Researcher: A phenylalanine, with another right beside it, marks a loop next to the strands of our target, a DUF4352 domain-containing protein from Bacteroidota.

The target sequence is: MVPAAQGYVKISRDDNKNYAIQIEIKNLAESTRLHPPKAAYVVWMETTDNGTKNLGNLKSSSGFFTSGLTGTLEAVTPFKPKRVFITAEDRSNINYPGTQAVLSTKTF

The starting nanobody is: EVQLVESGGGLVQPGGSLRLSCAASGRTSSIYAVGWFRQAPGQEREFVALIRLLSGSTDYSDSAKGRFTISRDNAKNTVYLQMNSLKPEDTGVYFCAAKLFNSDIPGYWGQGTQVTVSS

A model of the two together, with the target as the first chain:
């Protein structure tokens, strides 16, 4: 069994008053090895007044940089993040998260 | 959009030390991790060490563990590899590489700096 997944999130404001969100998830099993298998890990952002946004898919760091799986993502959004969470999904270009939650932050 | 320049290589006797520098410029805020790799003549490039810029965590190869230390200076956008107790087996060209948050593989490589450990 792989170790439990562990996440790091940084949120900052850029020069245009957008929010930059940087995410690192360590010890995350490949989505194709889940039960049931999934195509991707998708990162979602809850907002106060603008619903839930698809921030994109985690990118793998396997190969030269890791003996285990890590996932990373950087996103820029004009909306203030309330919470960030990750689901395992059958496809990447979806507007609503599915039911297989993997990780979630506390409210910011 | 990211440029990496290595420096600090040279000739050193066994048991000696060197500190390599990897200076980053350009769009450095998107760099997730910086690593050092080395390649001896006739050998495949091998991983030496990395540092993850968000978490601060580090990894080392078996041959580097206990002898080498990777660190960073955020103000200078520079990552260092301190190499102590050098051995002839450490001889090779040392490359730094940067992986961006939105990339599956390292996207940017330096030109390399030669390290020679010889009596």
């Amino acid at each position: 069994m792989v170790p439990a997944a562990q996440g790091y999130v940084k949120i900052s404001r850029d020069d245009n008053k957008n929010y930059a969100i940087q995410i690192e998830i360590k010890n995350l099993a490949e989505s194709t090895r889940l039960h049931p298998p999934k195509a991707a890990y998708v990162v979602w952002m809850e907002t106060t007044d603008n619903g839930t946004k698809n921030l994109g898919n985690l990118k793998s760091s396997s190969g030269f940089f890791t003996s285990g799986l890590t996932g990373t993502l950087e996103a820029v959004t004009p909306f203030k993040p309330k919470r960030v969470f990750i689901t395992a999904e059958d496809r990447s270009n979806i507007n609503y998260p599915g039911t297989q939650a993997v990780l979630s932050t506390k409210t910011f | 959009e990211v440029q990496l320049v290595e420096s600090g290589g040279g000739l050193v006797q066994p048991g000696g030390s060197l500190r390599l520098s990897c200076a980053a410029s350009g769009r450095t805020s998107s760099i997730y991790a910086v690593g050092w790799f080395r390649q001896a003549p006739g050998q495949e490039r091998e991983f030496v060490a990395l540092i993850r810029l968000l978490s601060g965590s580090t990894d080392y190869s078996d041959s580097a563990k206990g002898r080498f230390t990777i660190s960073r200076d955020n103000a200078k956008n520079t990552v260092y590899l301190q190499m102590n107790s050098l051995k002839p087996e450490d001889t090779g060209v040392y490359f730094c590489a940067a992986k961006l948050f939105n990339s599956d593989i390292p996207g940017y490589w330096g030109q390399g700096t030669q390290v020679t450990v010889s009596s």

Numbering runs sequentially along each chain, without an antibody scheme. How do the two meet?

Modeller: The structures and binding effects here are all computed, and only experiments could confirm them. The binder's Phe37, Leu50, Lys99 and Pro106 gather around target Phe65. Along the strands, binder Tyr32 and Ser55 hydrogen-bond to target Glu24, while binder Phe101 lies against target Gln22, Thr72, Leu73 and Glu74.

Researcher: What happens with Y32F and L50S?

Modeller: Predicted binding is stronger, and both swaps carry forward. Without its hydroxyl, Phe32 in CDR1 cannot hydrogen-bond to target Glu24, but it still rests on Glu24 and Thr72 and adds Thr70. The smaller Ser50 in CDR2 largely withdraws from target Phe65. Binder Arg52 also no longer sits near the like-charged target Lys26, which may help, though neither swap can be credited alone.

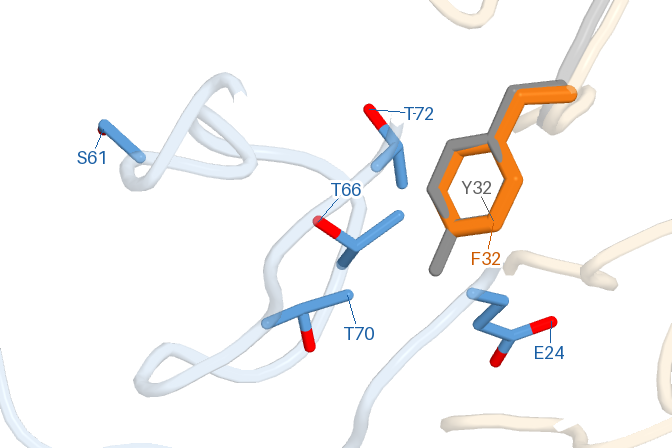
Y32F near target Glu24, Thr70 and Thr72, with the old side chain gray, the new one orange and target residues blue. Dashes in these pictures mark polar contacts in a single prediction; the text goes by what most predictions agree on, which may be fewer bonds.

Researcher: And S57W on that design?

Modeller: It scores below the best design so far. In CDR2, Ser57 hydrogen-bonds to target Lys26, whereas tryptophan spreads over Gln6, Glu24 and Lys26. In this setting, the extra packing apparently fails to repay the lost bond.

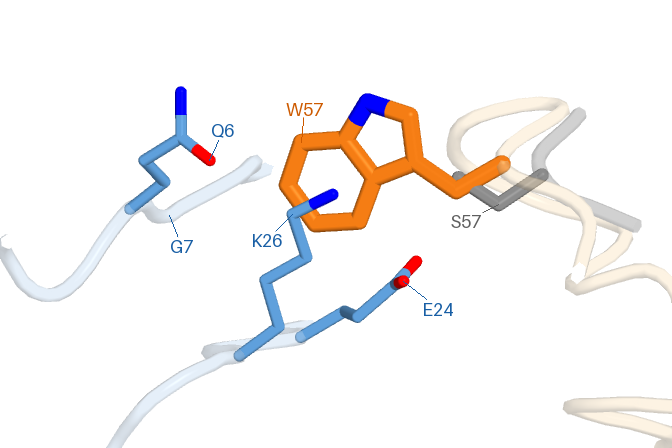
S57W beside target Gln6, Glu24 and Lys26.

Researcher: How about S50R with S103N?

Modeller: Computed binding goes down. Arg50 lies along the target's loop and bonds to the Phe64 backbone, while Asn103 in CDR3 gives up a faint contact with target Lys59. Binder Phe32 leaves target Thr70, and binder Pro106 leaves Phe64, so the long arginine may disturb its neighbours.

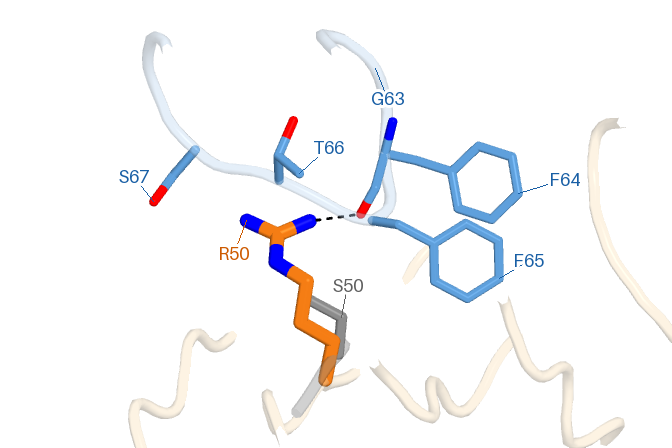
S50R against target Phe64, Phe65 and Thr66.

Researcher: What do S29K, G35L, S50V and S57E do together?

Modeller: The variant ranks about level, so the swaps are not kept. Lys29 retains the backbone bond to target Gln22, and Leu35 and Val50 add nonpolar contact with target Phe64 and Phe65, respectively. Glu57 bonds to target Tyr8 and forms a salt bridge with Lys26, but approaches the negative Glu24. Gains and costs may cancel.

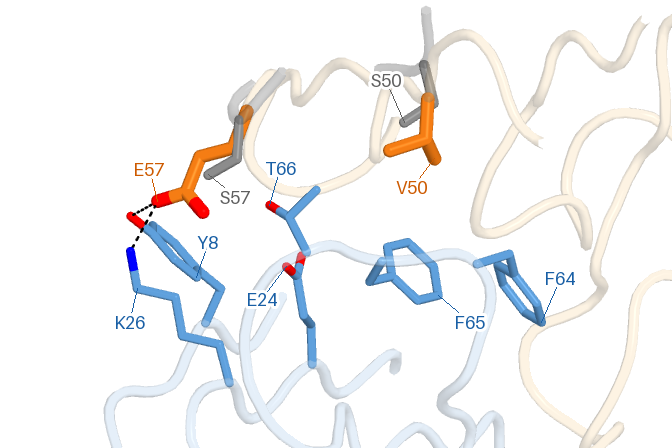
S57E and S50V with target Tyr8, Glu24, Lys26 and Phe65.

Researcher: What about L54N alone?

Modeller: It is a far poorer predicted binder. Leu54 in CDR2 rests on target Tyr8 and Lys10. Asparagine stays against Tyr8 and hydrogen-bonds to it, but loses Lys10, suggesting that reaching both matters.

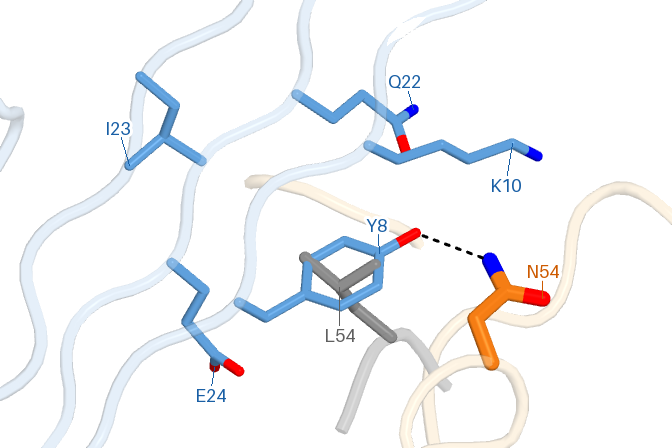
L54N among target Tyr8, Lys10 and Gln22.

Researcher: In CDR3, how does N102K fare?

Modeller: It ranks lower. Asn102 bonds to the backbone of target Glu74. Lysine loses that bond and forms no salt bridge, although its backbone bonds to target Lys59. Binder Ser30 also loses its bond to Glu74, so a looser hold there is a plausible cause.

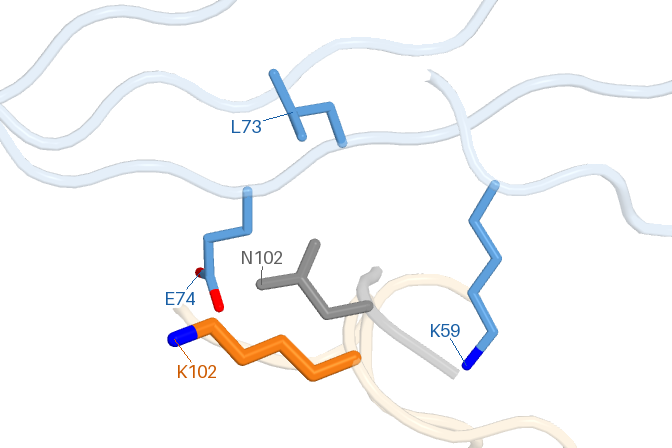
N102K near target Lys59, Leu73 and Glu74.

Researcher: And L54I with D104N?

Modeller: Predicted binding is weaker. Ile54, branched closer to the backbone, touches target Tyr8 and Gln22 but misses Lys10. Binder position 104 only grazes the target either way, while binder Phe32 and Phe101 lose target Thr70 and Leu73, respectively. Either swap could be responsible.

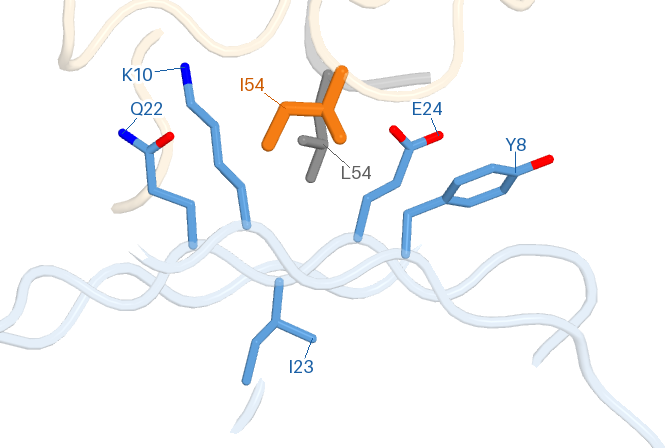
L54I among target Tyr8, Lys10 and Gln22.

Researcher: What comes of A33R and S57P?

Modeller: Computed binding drops sharply, and the variant cannot be placed reliably on the target. Arginine may be too large where Ala33 skims target Phe65, and proline lacks the hydroxyl that Ser57 can offer target Lys26. Both ideas rest on the old contacts only.

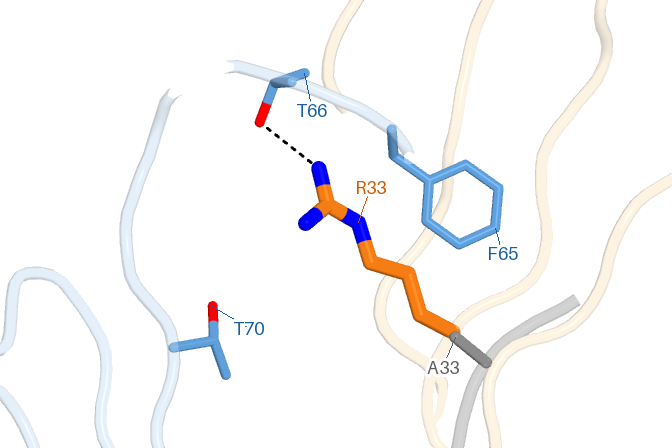
A33R near target Phe65, Thr66 and Thr70.

Researcher: Suppose the swaps are F32K, S50R, D59Y and F101E.

Modeller: That variant scores far below the best design so far, with no dependable binding geometry. Binder Phe32 and Phe101 both cover target Thr72 and its neighbours. Charged replacements probably sacrifice that packing, and Glu101 might repel target Glu74, but the effects cannot be separated.

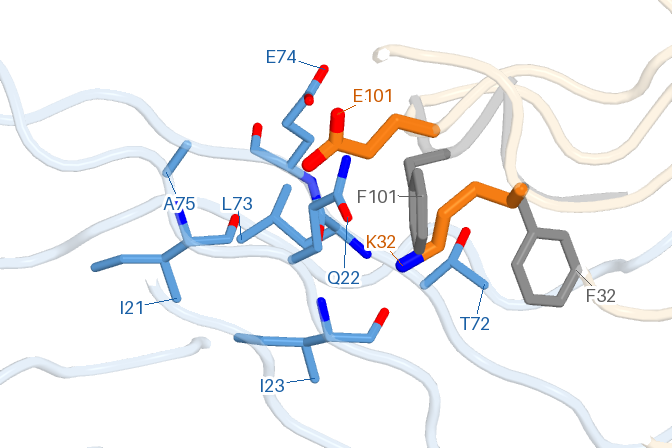
F101E and F32K laid onto the earlier design's pose, near target Gln22, Thr72 and Glu74.

Researcher: What about F32Y, S50L, R52W and P106D?

Modeller: It ranks lower. Trp52 covers target Glu24, Lys26 and Thr70, and Leu50 regains target Phe65. However, Tyr32 keeps only target Thr72, and Asp106 mostly releases target Phe64. The hydrogen bonds from binder Ser55 and Phe101 also disappear. Together these losses may outweigh the gains, which include a salt bridge from binder Asp104 to target Lys59.

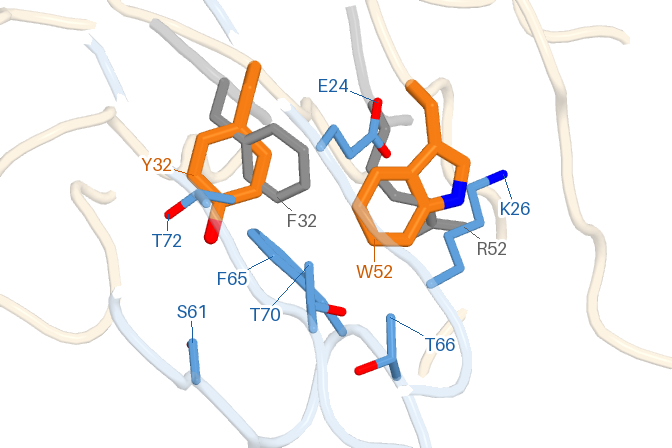
R52W and F32Y with target Glu24, Lys26, Thr70 and Thr72.

Researcher: How does S55V do?

Modeller: Predicted binding is much weaker. Ser55 in CDR2 bonds to target Glu24 through both its backbone and its side chain. Valine touches target Tyr8 and Glu24 but makes neither bond, and binder Ser57 loses its bond to target Lys26. Covering a carboxylate while removing its polar partners is probably costly.

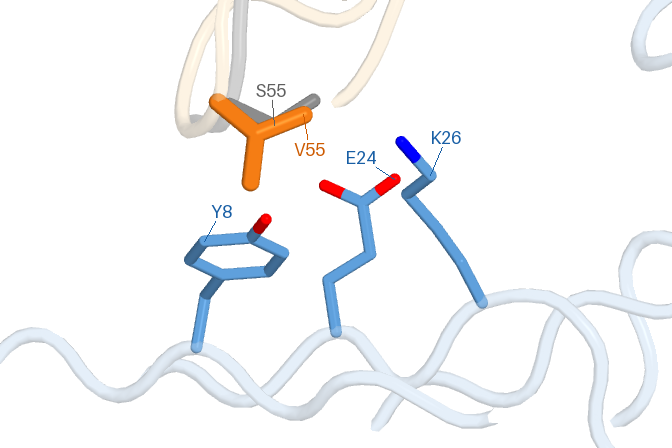
S55V beside target Tyr8, Glu24 and Lys26.

Researcher: And G35Y, S55G, K99D and P106F?

Modeller: This is a far poorer predicted binder, with no trustworthy arrangement of the complex. Gly55 removes the hydroxyl serving target Glu24, Asp99 reverses a charge, and the new rings might crowd the target's loop. Which matters most is unclear.

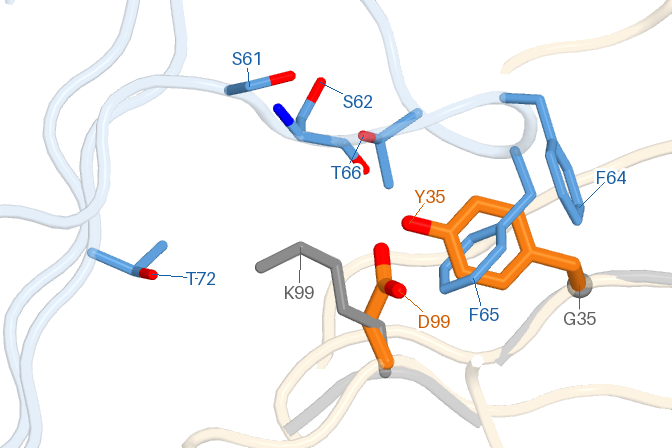
K99D and G35Y laid onto the earlier design's pose, near target Ser61, Phe64 and Phe65.

Researcher: What does F32I do by itself?

Modeller: Computed binding falls steeply, and the binder's placement becomes uncertain. Phe32 spans target Glu24, Thr70 and Thr72. Isoleucine is also nonpolar, so the position seems to need the reach and flatness of a ring.

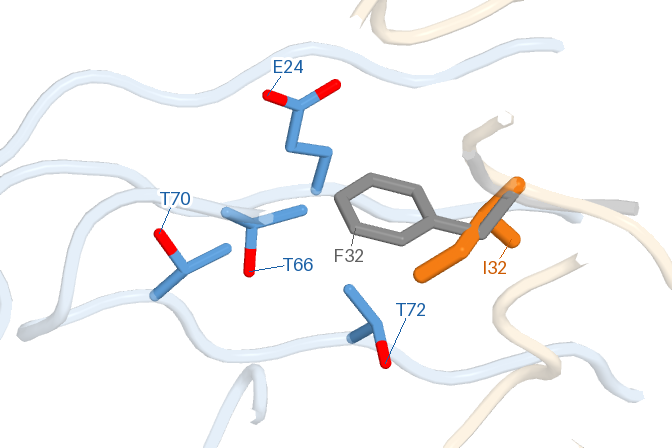
F32I laid onto the earlier design's pose, near target Glu24, Thr70 and Thr72.

Researcher: How about S30N with D104L?

Modeller: It scores below the best design so far. Asn30 in CDR1 loses serine's hydrogen bond to target Glu74, and Leu104 merely brushes target Ser60, burying little of its nonpolar surface. Binder Phe32 and Phe101 also shed some packing. Any of these could contribute.

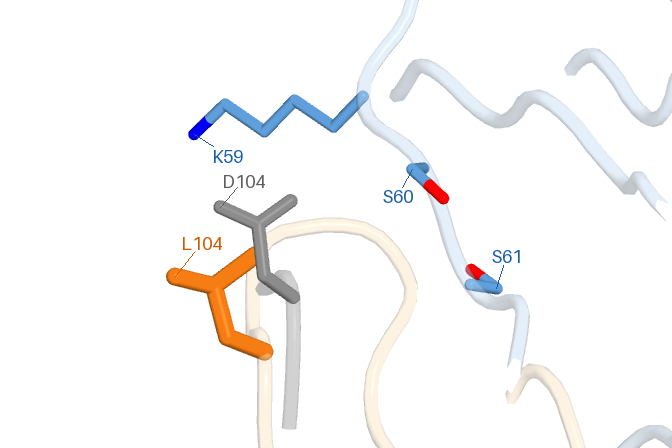
D104L beside target Lys59, Ser60 and Ser61.

Researcher: What happens with S29F, F32Y, L54N and S57W?

Modeller: It ranks higher, and all four swaps carry forward. Phe29 keeps the backbone bond to target Gln22 and adds packing against Ala20, Gln22 and Glu74. Tyr32 rests on target Glu24 and Thr72, losing Thr70. Asn54 now reaches both target Tyr8 and Lys10 while bonding to Tyr8 and Gln22. Trp57 trades serine's bond for packing across target Gln6, Gly7, Tyr8, Glu24 and Lys26.

L54N and S57W each lower predicted binding alone, so their fit appears to depend on their neighbours, or the other swaps outweigh their cost. No variant isolates Phe29's share.

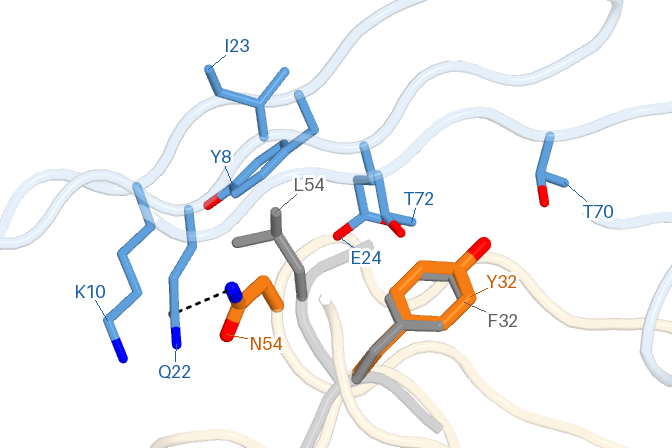
L54N and F32Y with target Tyr8, Lys10, Gln22, Glu24 and Thr72.

Researcher: And R52F on that design?

Modeller: Computed binding goes up, and the swap is kept. Arg52 in CDR2 touches target Glu24 and bonds to the Phe65 backbone, whereas phenylalanine lies on Glu24 and Thr70. Binder Asn54 gains a bond to Glu24 as binder Ser55 loses its own. Binder Lys99 bonds to target Ser61, and binder Phe101 reaches Glu24 but loses its backbone bond to target Thr72. An uncharged ring may suit this patch, provided Glu24 keeps a polar partner, though the earlier Trp52 variant has too many swaps for a clean comparison.

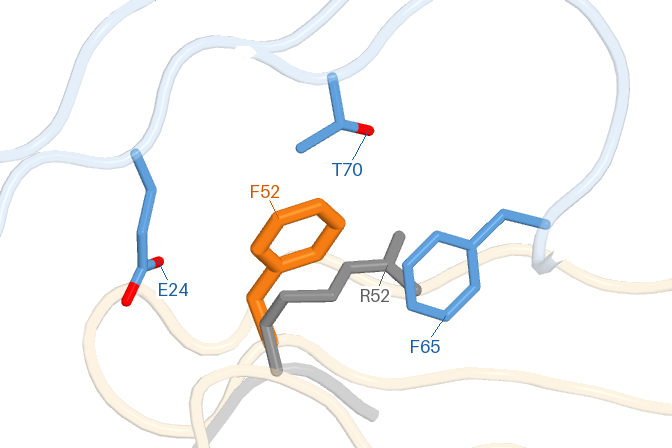
R52F near target Glu24, Phe65 and Thr70.

Researcher: Which design is best overall?

Modeller: That last one, which differs from the start by S29F, L50S, R52F, L54N and S57W, with position 32 back to tyrosine. It ranks far higher than the starting nanobody, with moderate confidence in its predicted interface.

Its sequence is: EVQLVESGGGLVQPGGSLRLSCAASGRTFSIYAVGWFRQAPGQEREFVASIFLNSGWTDYSDSAKGRFTISRDNAKNTVYLQMNSLKPEDTGVYFCAAKLFNSDIPGYWGQGTQVTVSS

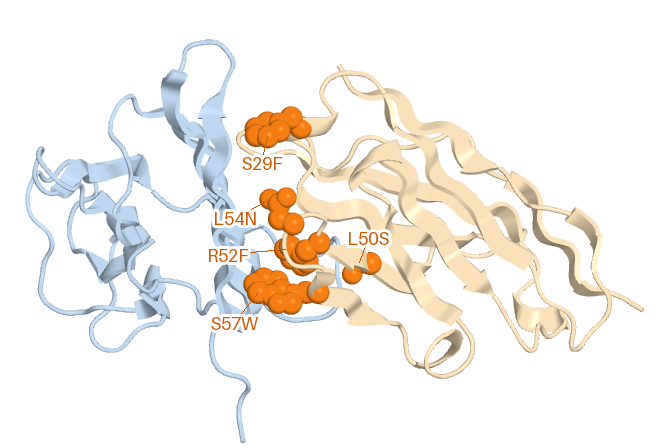
The final complex, with the target pale blue, the binder pale orange and side chains that differ from the start as orange spheres.

Researcher: So what does this target want from a binder?

Modeller: The predictions favor aromatic rings across its strands: phenylalanine or tyrosine at binder position 32 over target Thr72, Phe101 beside it, and Phe52 over target Glu24 and Thr70. Binder Phe29, Asn54 and Trp57 are favored as a set alongside Tyr32, and position 54 does best when it reaches both target Tyr8 and Lys10.

They also favor compact polar partners for the target's glutamates, with binder Ser55 or Asn54 at Glu24, and binder Ser30 and Asn102 at Glu74. The target's Phe64 and Phe65 rest against the binder's framework Phe37 and Phe47 and its small Ala33, Ser50 and Ala97.

They argue against losing the ring at binder position 32 or putting valine at 55, and less directly against arginine at 33 or 50 and a charge at 101. A swap that lowers predicted binding alone can still belong in a higher-ranking combination.